The target was a GCN5-related N-acetyltransferase from Alteromonadales.

Target sequence: MNIVETERLSIREITKEDAQALASVLADPIVMKYSTVGVHSKAQIMNYIGNCQQQYELHGYGHWAIYNSLSGEFVGVCGLNKHDLDAIDVIHINYRLAANQQGKGYAVESTLGLLGFAKNSLKIDVVYALIEPENTSSVNVVNRTGFEFVKSSLFRGFKIDVYHVVL

Starting nanobody, numbered sequentially along the chain: QWQLVESGGGLVQAGGSLRLSCTASGFDIDDFGGGWYRQTAGNEREWVAWINPNDETYYADSVKGRFTISRDNAKNTVYLQMNSLKPEDTAVYYCAADFTSADDIFGFQYWGQGTPVTVSS

In silico complex, binder last:
Amino acid sequence: MNIVETERLSIREITKEDAQALASVLADPIVMKYSTVGVHSKAQIMNYIGNCQQQYELHGYGHWAIYNSLSGEFVGVCGLNKHDLDAIDVIHINYRLAANQQGKGYAVESTLGLLGFAKNSLKIDVVYALIEPENTSSVNVVNRTGFEFVKSSLFRGFKIDVYHVVL
Amino acid sequence: QWQLVESGGGLVQAGGSLRLSCTASGFDIDDFGGGWYRQTAGNEREWVAWINPNDETYYADSVKGRFTISRDNAKNTVYLQMNSLKPEDTAVYYCAADFTSADDIFGFQYWGQGTPVTVSS
Repeated sequence: MNIVETERLSIREITKEDAQALASVLADPIVMKYSTVGVHSKAQIMNYIGNCQQQYELHGYGHWAIYNSLSGEFVGVCGLNKHDLDAIDVIHINYRLAANQQGKGYAVESTLGLLGFAKNSLKIDVVYALIEPENTSSVNVVNRTGFEFVKSSLFRGFKIDVYHVVL
Repeated sequence: QWQLVESGGGLVQAGGSLRLSCTASGFDIDDFGGGWYRQTAGNEREWVAWINPNDETYYADSVKGRFTISRDNAKNTVYLQMNSLKPEDTAVYYCAADFTSADDIFGFQYWGQGTPVTVSS
């Protein structure tokens, strides 16, 4: 099911048919550099798909696949998920693009599309981003999409910077 | 039906020990990071300990050297061994599991119902 259409991107629900495309992100050590879980095995990718589908059922959001609208090429994943951060339930945005899809403005484009969907379809008032300070790529995306720095925090012993945007 | 169920809480004297268990159903814990948080009355929930899928472990400073997190994948269970307990360890202890990366919180967090621990002086 399509969730968001942007100028160049189609964002839609993840299904088992996306497993091979997802490996270009989740099994790539460069793309997963800032992941404490590391790269995903095939079994972990299938579990990730199941988790996404459960989140759609529970919340109406989760992680979604990004495809180029014209070529049909897989671009990456993006989404919303709910976490407890410092005793507050937050809804945060994230993305990971396939290595060959980076540097084309797709992270900014998909983030803006998702913020519109969060506001207008999901009626979400505030969206967060939780970023390791050394992840300059992600810092640049939040700075270009209207997020504001809130605080530094520790998440499971890792230093993160917390950003939010009021929709 | 993805669930986490905590057990092993109760009343213990200061200096004593307890072992908390968190059993997952509906998913395999070896695909997830798992850990523990705690909450005292009138305070924010705080992180206690975490174990990731590759068995790396992390602890809050307040519990280092006293608490040990571990898991048994055959039993689909994460454990928190709590030794040298202090009255300030009194809290409701919550199990949590998370599928993916912690640095940008890529995955989804699941919570148990909590198990109370009381440490008497």

All structures and effects on binding described here came from computational prediction, not from laboratory measurement.

The Asp98Gly/Phe108Met variant was predicted to lose affinity for the target. These CDR3 substitutions removed a charge and an aromatic ring. Neither the variant nor the starting design could be placed reliably on the target, so contacts could not explain the loss. The starting design remained the parent.

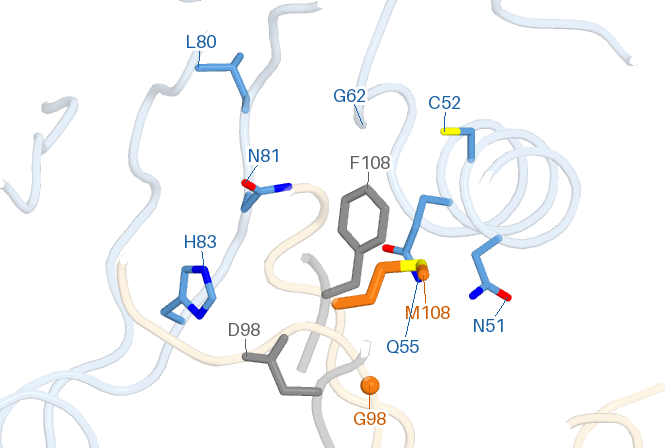
Phe108Met and Asp98Gly near target Asn51, Gln55 and Asn81, with old side chains gray, new ones orange and target residues blue. Each close-up shows one of several predicted models, with close polar atoms joined by dashes; the text counts only contacts that most of the models share.

For Pro53Leu and Asp104Lys, the prediction was tighter binding. A defined pose emerged, with Leu53 in CDR2 resting against target Val37. Lys104 in CDR3 formed a salt bridge with target Glu132, lay along Thr36 and Phe158, and shared a backbone hydrogen bond with Tyr34. A positive charge probably suited that glutamate better than aspartate had. Both substitutions were carried forward.

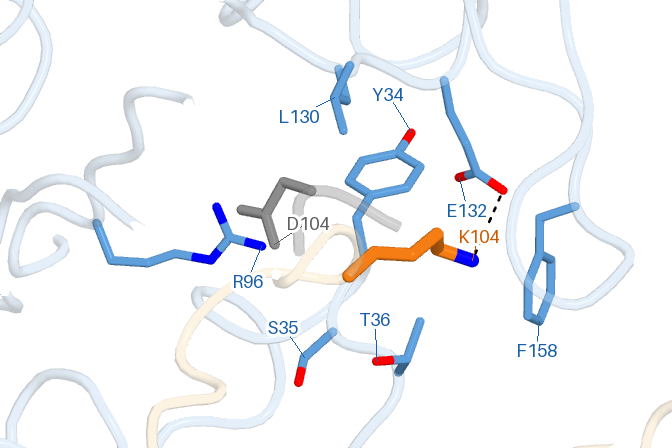
Asp104Lys with target Tyr34, Thr36, Glu132 and Phe158.

When Asn54Glu and Gln109Tyr were introduced, the parent was predicted to be by far the better binder. Asn54 in CDR2 had only grazed target Val37 and Gly38, as Gln109 in CDR3 had target Lys82. The variant had no dependable pose, a change those light contacts did not explain.

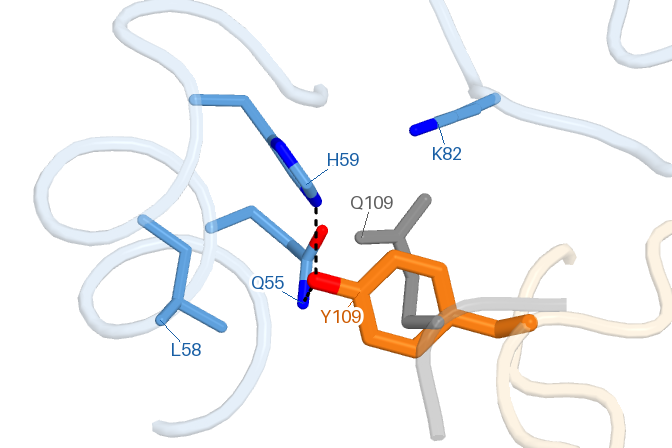
Gln109Tyr with target Gln55, Leu58, His59 and Lys82.

The Thr100His/Gly107Arg/Gln109Ala variant was expected to lose much of the parent's affinity. Binder Thr100 had sat loosely by target Tyr48 and His63, and Gly107 beside the target strand from Asn81 to His83. Larger side chains may have crowded CDR3 out, but the modelled complex was too uncertain to show this.

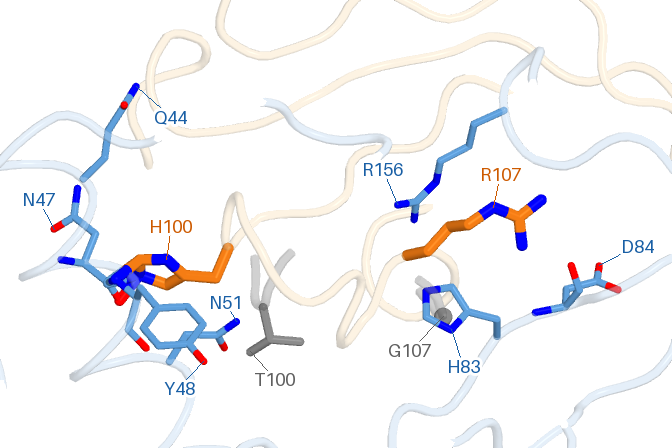
Thr100His and Gly107Arg with target Tyr48, Asn51, His83 and Asp84.

For Gly33Val, Ile105Tyr and Tyr110Phe, the modelled binding was looser. Val33 in CDR1 settled against target Val37. Tyr105 kept the isoleucine's contacts with target Leu130 and Phe155 and hydrogen-bonded to the Glu132 backbone. However, binder position 110 let go of target Leu58, and binder Lys104 left target Phe158. The losses may have outweighed the gains.

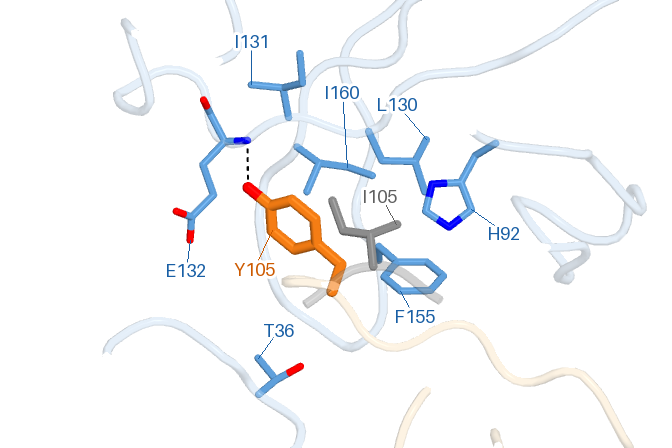
Ile105Tyr with target Leu130, Glu132, Phe155 and Ile160.

When Ala102Tyr, Ile105Phe and Phe106Ser went into CDR3, the parent was outperformed in predicted binding. Ala102 had offered only a backbone hydrogen bond to target Arg96. Tyr102 filled a pocket lined by target Leu26, Tyr48, His63, Val77, Asn94 and Arg96, hydrogen-bonding to Asn94 and the Tyr95 backbone. A ring with a polar tip seemed well matched to this mixed lining.

Phe105 lay in the hydrophobic patch of target Leu130, Phe155 and Ile160, while its backbone bonded to target Asn81, His83 and His92. Ser106 replaced ring packing on target His63 with a backbone hydrogen bond. The separate contributions were unresolved, and all three substitutions entered the parent.

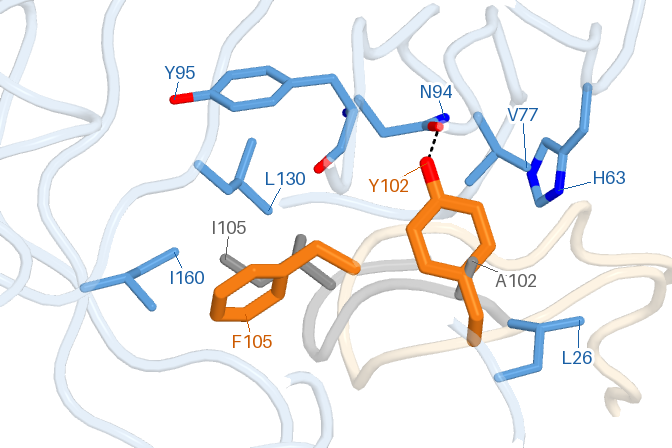
Ala102Tyr and Ile105Phe with target Leu26, His63, Asn94, Leu130 and Ile160.

The Thr100Glu/Asp103Ser/Phe108Asp variant was predicted to suffer a large loss of affinity. In the parent, Thr100 had fitted against target Tyr48, Cys52 and His63, Asp103 had formed a salt bridge with target Arg96, and Phe108 had covered target Gln55, His59 and Tyr61. Removing that salt bridge while putting charges at packed positions may explain why no reliable pose remained.

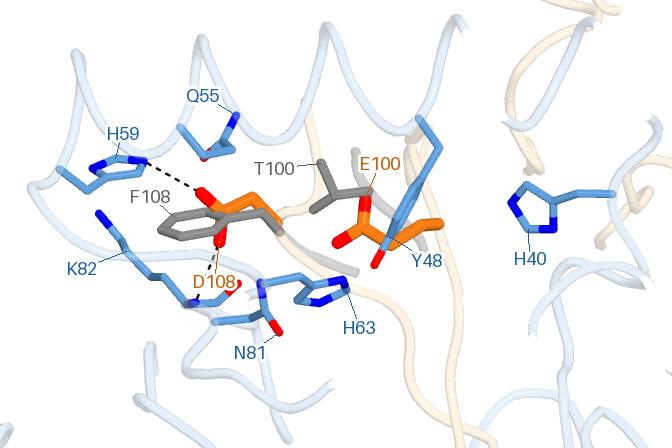
Thr100Glu and Phe108Asp with target Tyr48, Gln55, His59 and His63.

For Thr100Glu, Tyr102Gly and Lys104Pro, the computed binding was much looser. Glu100 still reached target Tyr48 and His63, but Gly102 vacated the pocket, and Pro104 had no charge to pair with target Glu132. The pose shifted, plausibly because those anchors were gone.

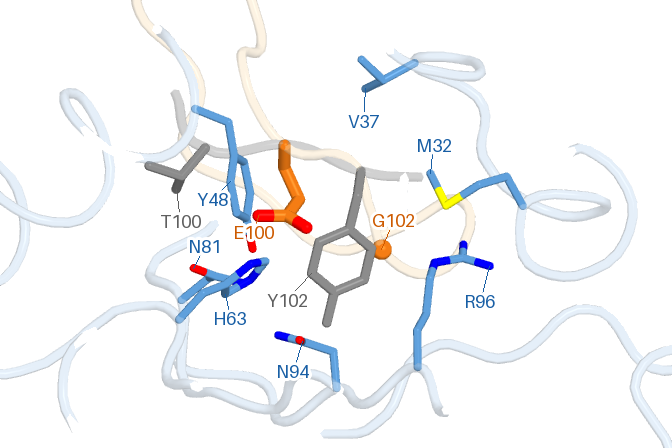
Tyr102Gly and Thr100Glu with target Tyr48, His63, Asn94 and Arg96.

When Tyr102His and Gln109Lys were made, the parent was expected to be much the stronger binder. His102 stayed in the pocket and found new hydrogen bonds, but lost the one to the target Tyr95 backbone. Binder Gln109 had by now been bonding to target Arg156 and the backbone of Lys82 and Asp84. Lys109 gave up those bonds and put a positive charge near the arginine, probably causing repulsion.

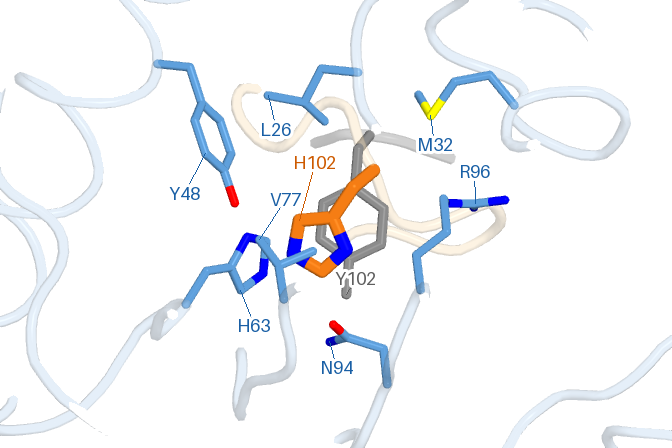
Tyr102His with target Leu26, Tyr48, His63 and Asn94.

The Lys104Thr/Gly107Asp variant showed a steep fall in predicted affinity. Threonine could not keep the salt bridge to target Glu132, and aspartate added bulk and charge where the glycine backbone had bonded to target Asn81. Either could have been responsible, and the variant could not be positioned with confidence.

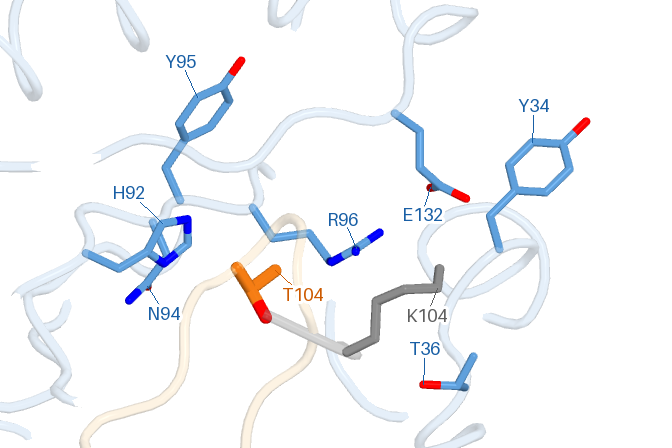
Lys104Thr, laid onto the parent's pose, with target Tyr34, Thr36, Arg96 and Glu132.

For Tyr58Gln, Thr100Trp and Gln109Leu, the prediction was far weaker binding. Gln58 in CDR2 preserved the contact with target Phe158. Trp100 lost the threonine's packing on target Tyr48 and its backbone bond to His63, suggesting a poor fit for so large a ring. Leu109 made none of the glutamine's hydrogen bonds, and binder framework Tyr37 disengaged from target Asp84 and Arg156.

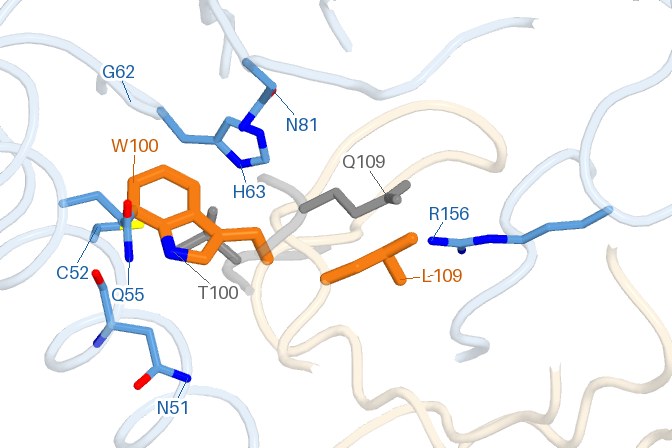
Thr100Trp and Gln109Leu with target Cys52, Gln55, His63 and Arg156.

When Tyr102Ser, Lys104Glu and Gly107Ala were combined, the parent was modelled as the far better binder. Ser102 touched only target Arg96, apparently too short to fill the pocket. Glu104 replaced the partner of target Glu132 with a like charge, and Ala107 lost the backbone bond to target Asn81. The nanobody also moved on the target.

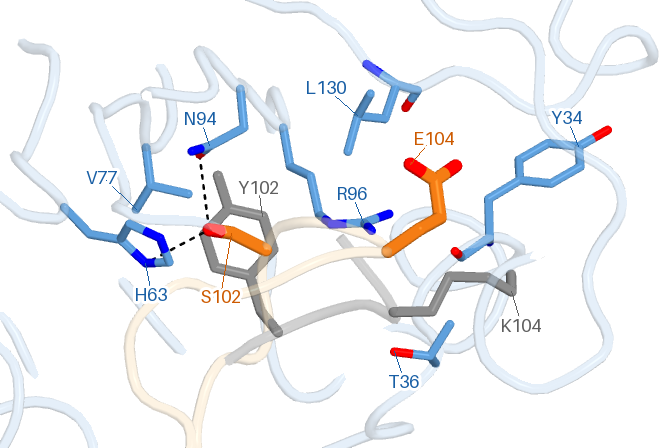
Tyr102Ser and Lys104Glu with target Tyr34, Thr36, His63 and Arg96.

The Tyr102Gly/Lys104Pro/Phe108Ser variant was computed to lose a great deal of affinity. Gly102 made only backbone bonds, to target Ser35 and Arg96, and Pro104 leaned on target Tyr34 and Thr36 without a salt bridge. Ser108 merely brushed target Lys82 and His83. With these losses arriving together, none could be singled out.

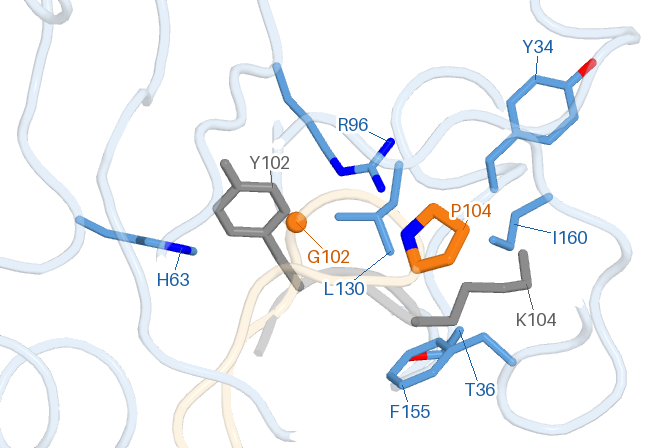
Tyr102Gly and Lys104Pro with target Tyr34, Thr36, Arg96 and Phe155.

For Asn54Asp, Glu56Asp and Phe108Tyr, looser binding was predicted. Tyr108 exchanged target His59 and Tyr61 for Asn51, Cys52 and a hydrogen bond to the His63 backbone. In CDR2, Asp54 lost the bond to the target Val37 backbone, Asp56 made no lasting contact, and Asn52 released target Thr36. The weaker hold on that loop may have cancelled any benefit from the tyrosine.

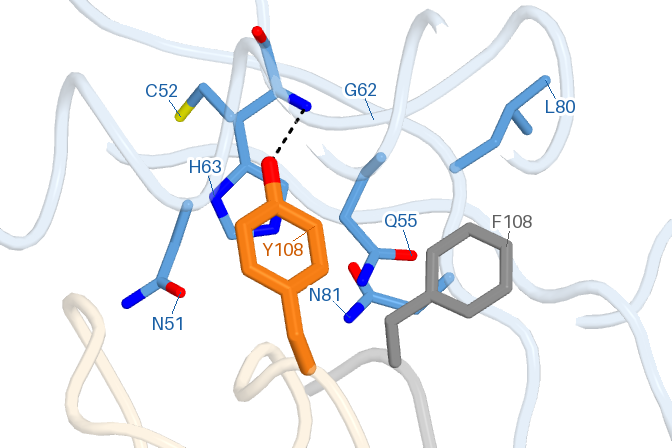
Phe108Tyr with target Asn51, Cys52, Gln55 and His63.

When Tyr102Phe, Ser106Gly and Phe108Asp were introduced, the parent was predicted to bind much better than the variant. Phe102 kept the pocket packing but, lacking a hydroxyl, lost the bonds to target Asn94 and Tyr95. Gly106 no longer touched target Asn94, and Asp108 held only target Gln55. The result was consistent with a role for the hydroxyl, without isolating it.

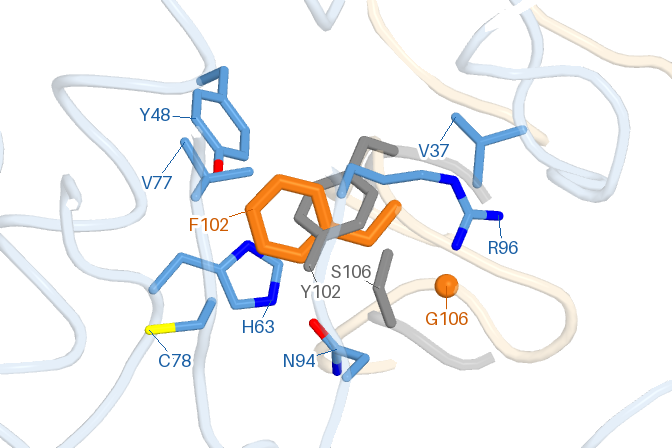
Tyr102Phe and Ser106Gly with target Tyr48, His63, Val77 and Asn94.

The Phe32Trp/Tyr58Asn/Phe108Ser variant was predicted to gain affinity for the target. Asn58 traded packing on target Phe158 for a hydrogen bond to the Arg156 backbone. Ser108 likewise gave up the ring's broad contact and bonded to the target Lys82 backbone, so small polar side chains seemed sufficient at both sites. Position 32 in CDR1 had no stable target contact before or after. This variant became the parent, suggesting that the earlier loss with Phe108Ser owed more to the accompanying Tyr102Gly and Lys104Pro.

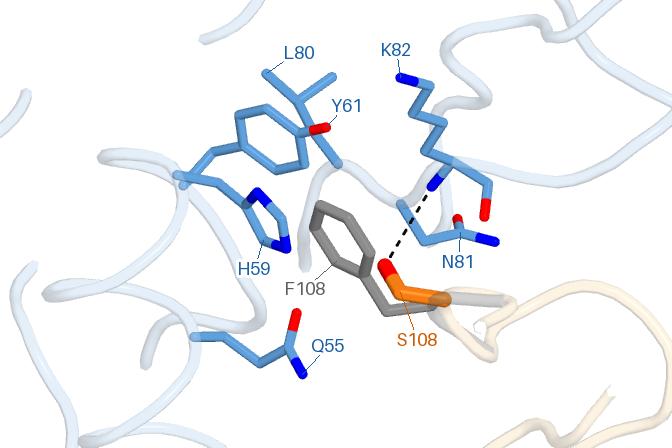
Phe108Ser with target Gln55, His59, Tyr61 and Lys82.

For Phe99Tyr and Gln109Thr, the expected binding was weaker. Phe99 in CDR3 had rested on target Asn51, and tyrosine added hydrogen bonds to that residue and target Gln54. The shorter Thr109 kept the backbone pairing with target Lys82 but lost His83, Asp84 and Arg156, which may have cost more than the tyrosine supplied.

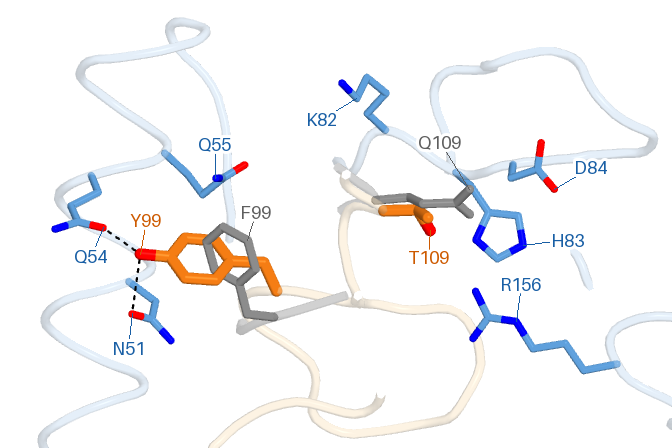
Gln109Thr and Phe99Tyr with target Asn51, Gln54, Lys82 and Arg156.

When Phe99Tyr, Ser101Gly and Gln109Thr were made together, the parent was predicted to remain the better binder. Tyr99 again bonded to target Asn51 and Gln54, while Gly101, like the serine, hardly touched the target. Thr109 now reached target His83 and Arg156 but still missed the Asp84 backbone, and binder Trp2 lost its bond to target Gln54. With other bonds gained, the contacts did not clearly explain the decline.

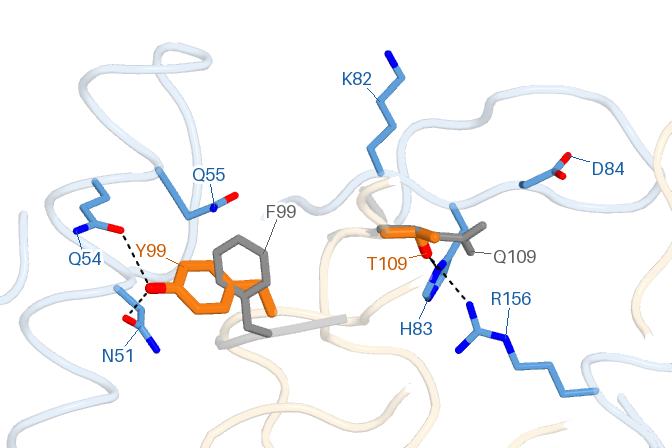
Gln109Thr and Phe99Tyr with target Gln54, His83, Asp84 and Arg156.

The best design carried Phe32Trp, Pro53Leu, Tyr58Asn, Ala102Tyr, Asp104Lys, Ile105Phe, Phe106Ser and Phe108Ser. It had a confidently modelled interface and was predicted to bind far better than the starting nanobody.

Final sequence: QWQLVESGGGLVQAGGSLRLSCTASGFDIDDWGGGWYRQTAGNEREWVAWINLNDETNYADSVKGRFTISRDNAKNTVYLQMNSLKPEDTAVYYCAADFTSYDKFSGSQYWGQGTPVTVSS

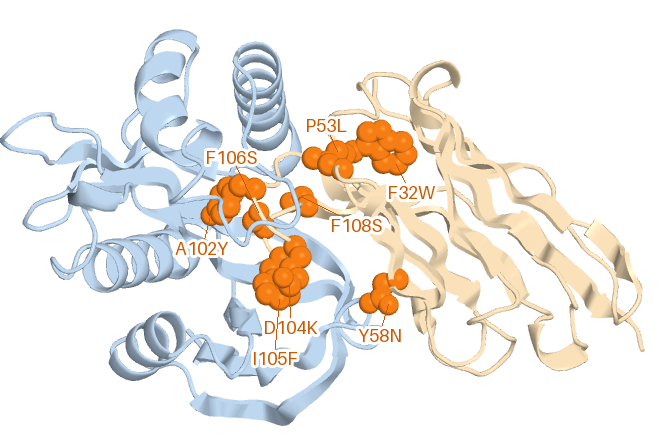
The final complex, with the target pale blue, the binder pale orange and side chains that differ from the start as orange spheres.

Because substitutions always came in groups, the preference at each position was an inference. The predictions favored an interface centered on binder CDR3: tyrosine at 102 to fill the pocket and bond to target Asn94 and Tyr95, an acid at 103 facing target Arg96, lysine at 104 facing target Glu132, and a hydrophobic ring at 105 against target Leu130, Phe155 and Ile160. Around these, they favored a compact Thr100, small residues at 106 to 108 that bonded to target His63, Asn81 and Lys82, and a neutral Gln109 long enough to link target Asp84 and Arg156.

In CDR2, the favored pattern was Leu53 on target Val37 with asparagines at 52, 54 and 58 bonding to the target backbone. The framework helped too, with Trp2 on target Leu58, Arg45 paired with target Asp84 and Asp89, and Tyr37 and Trp47 at target Arg156. The predictions disfavored variants that shrank Tyr102 or removed its hydroxyl, took the positive charge from 104, enlarged 100 or 107, put an acid at 54 or 108, or replaced Gln109, even when new contacts appeared elsewhere.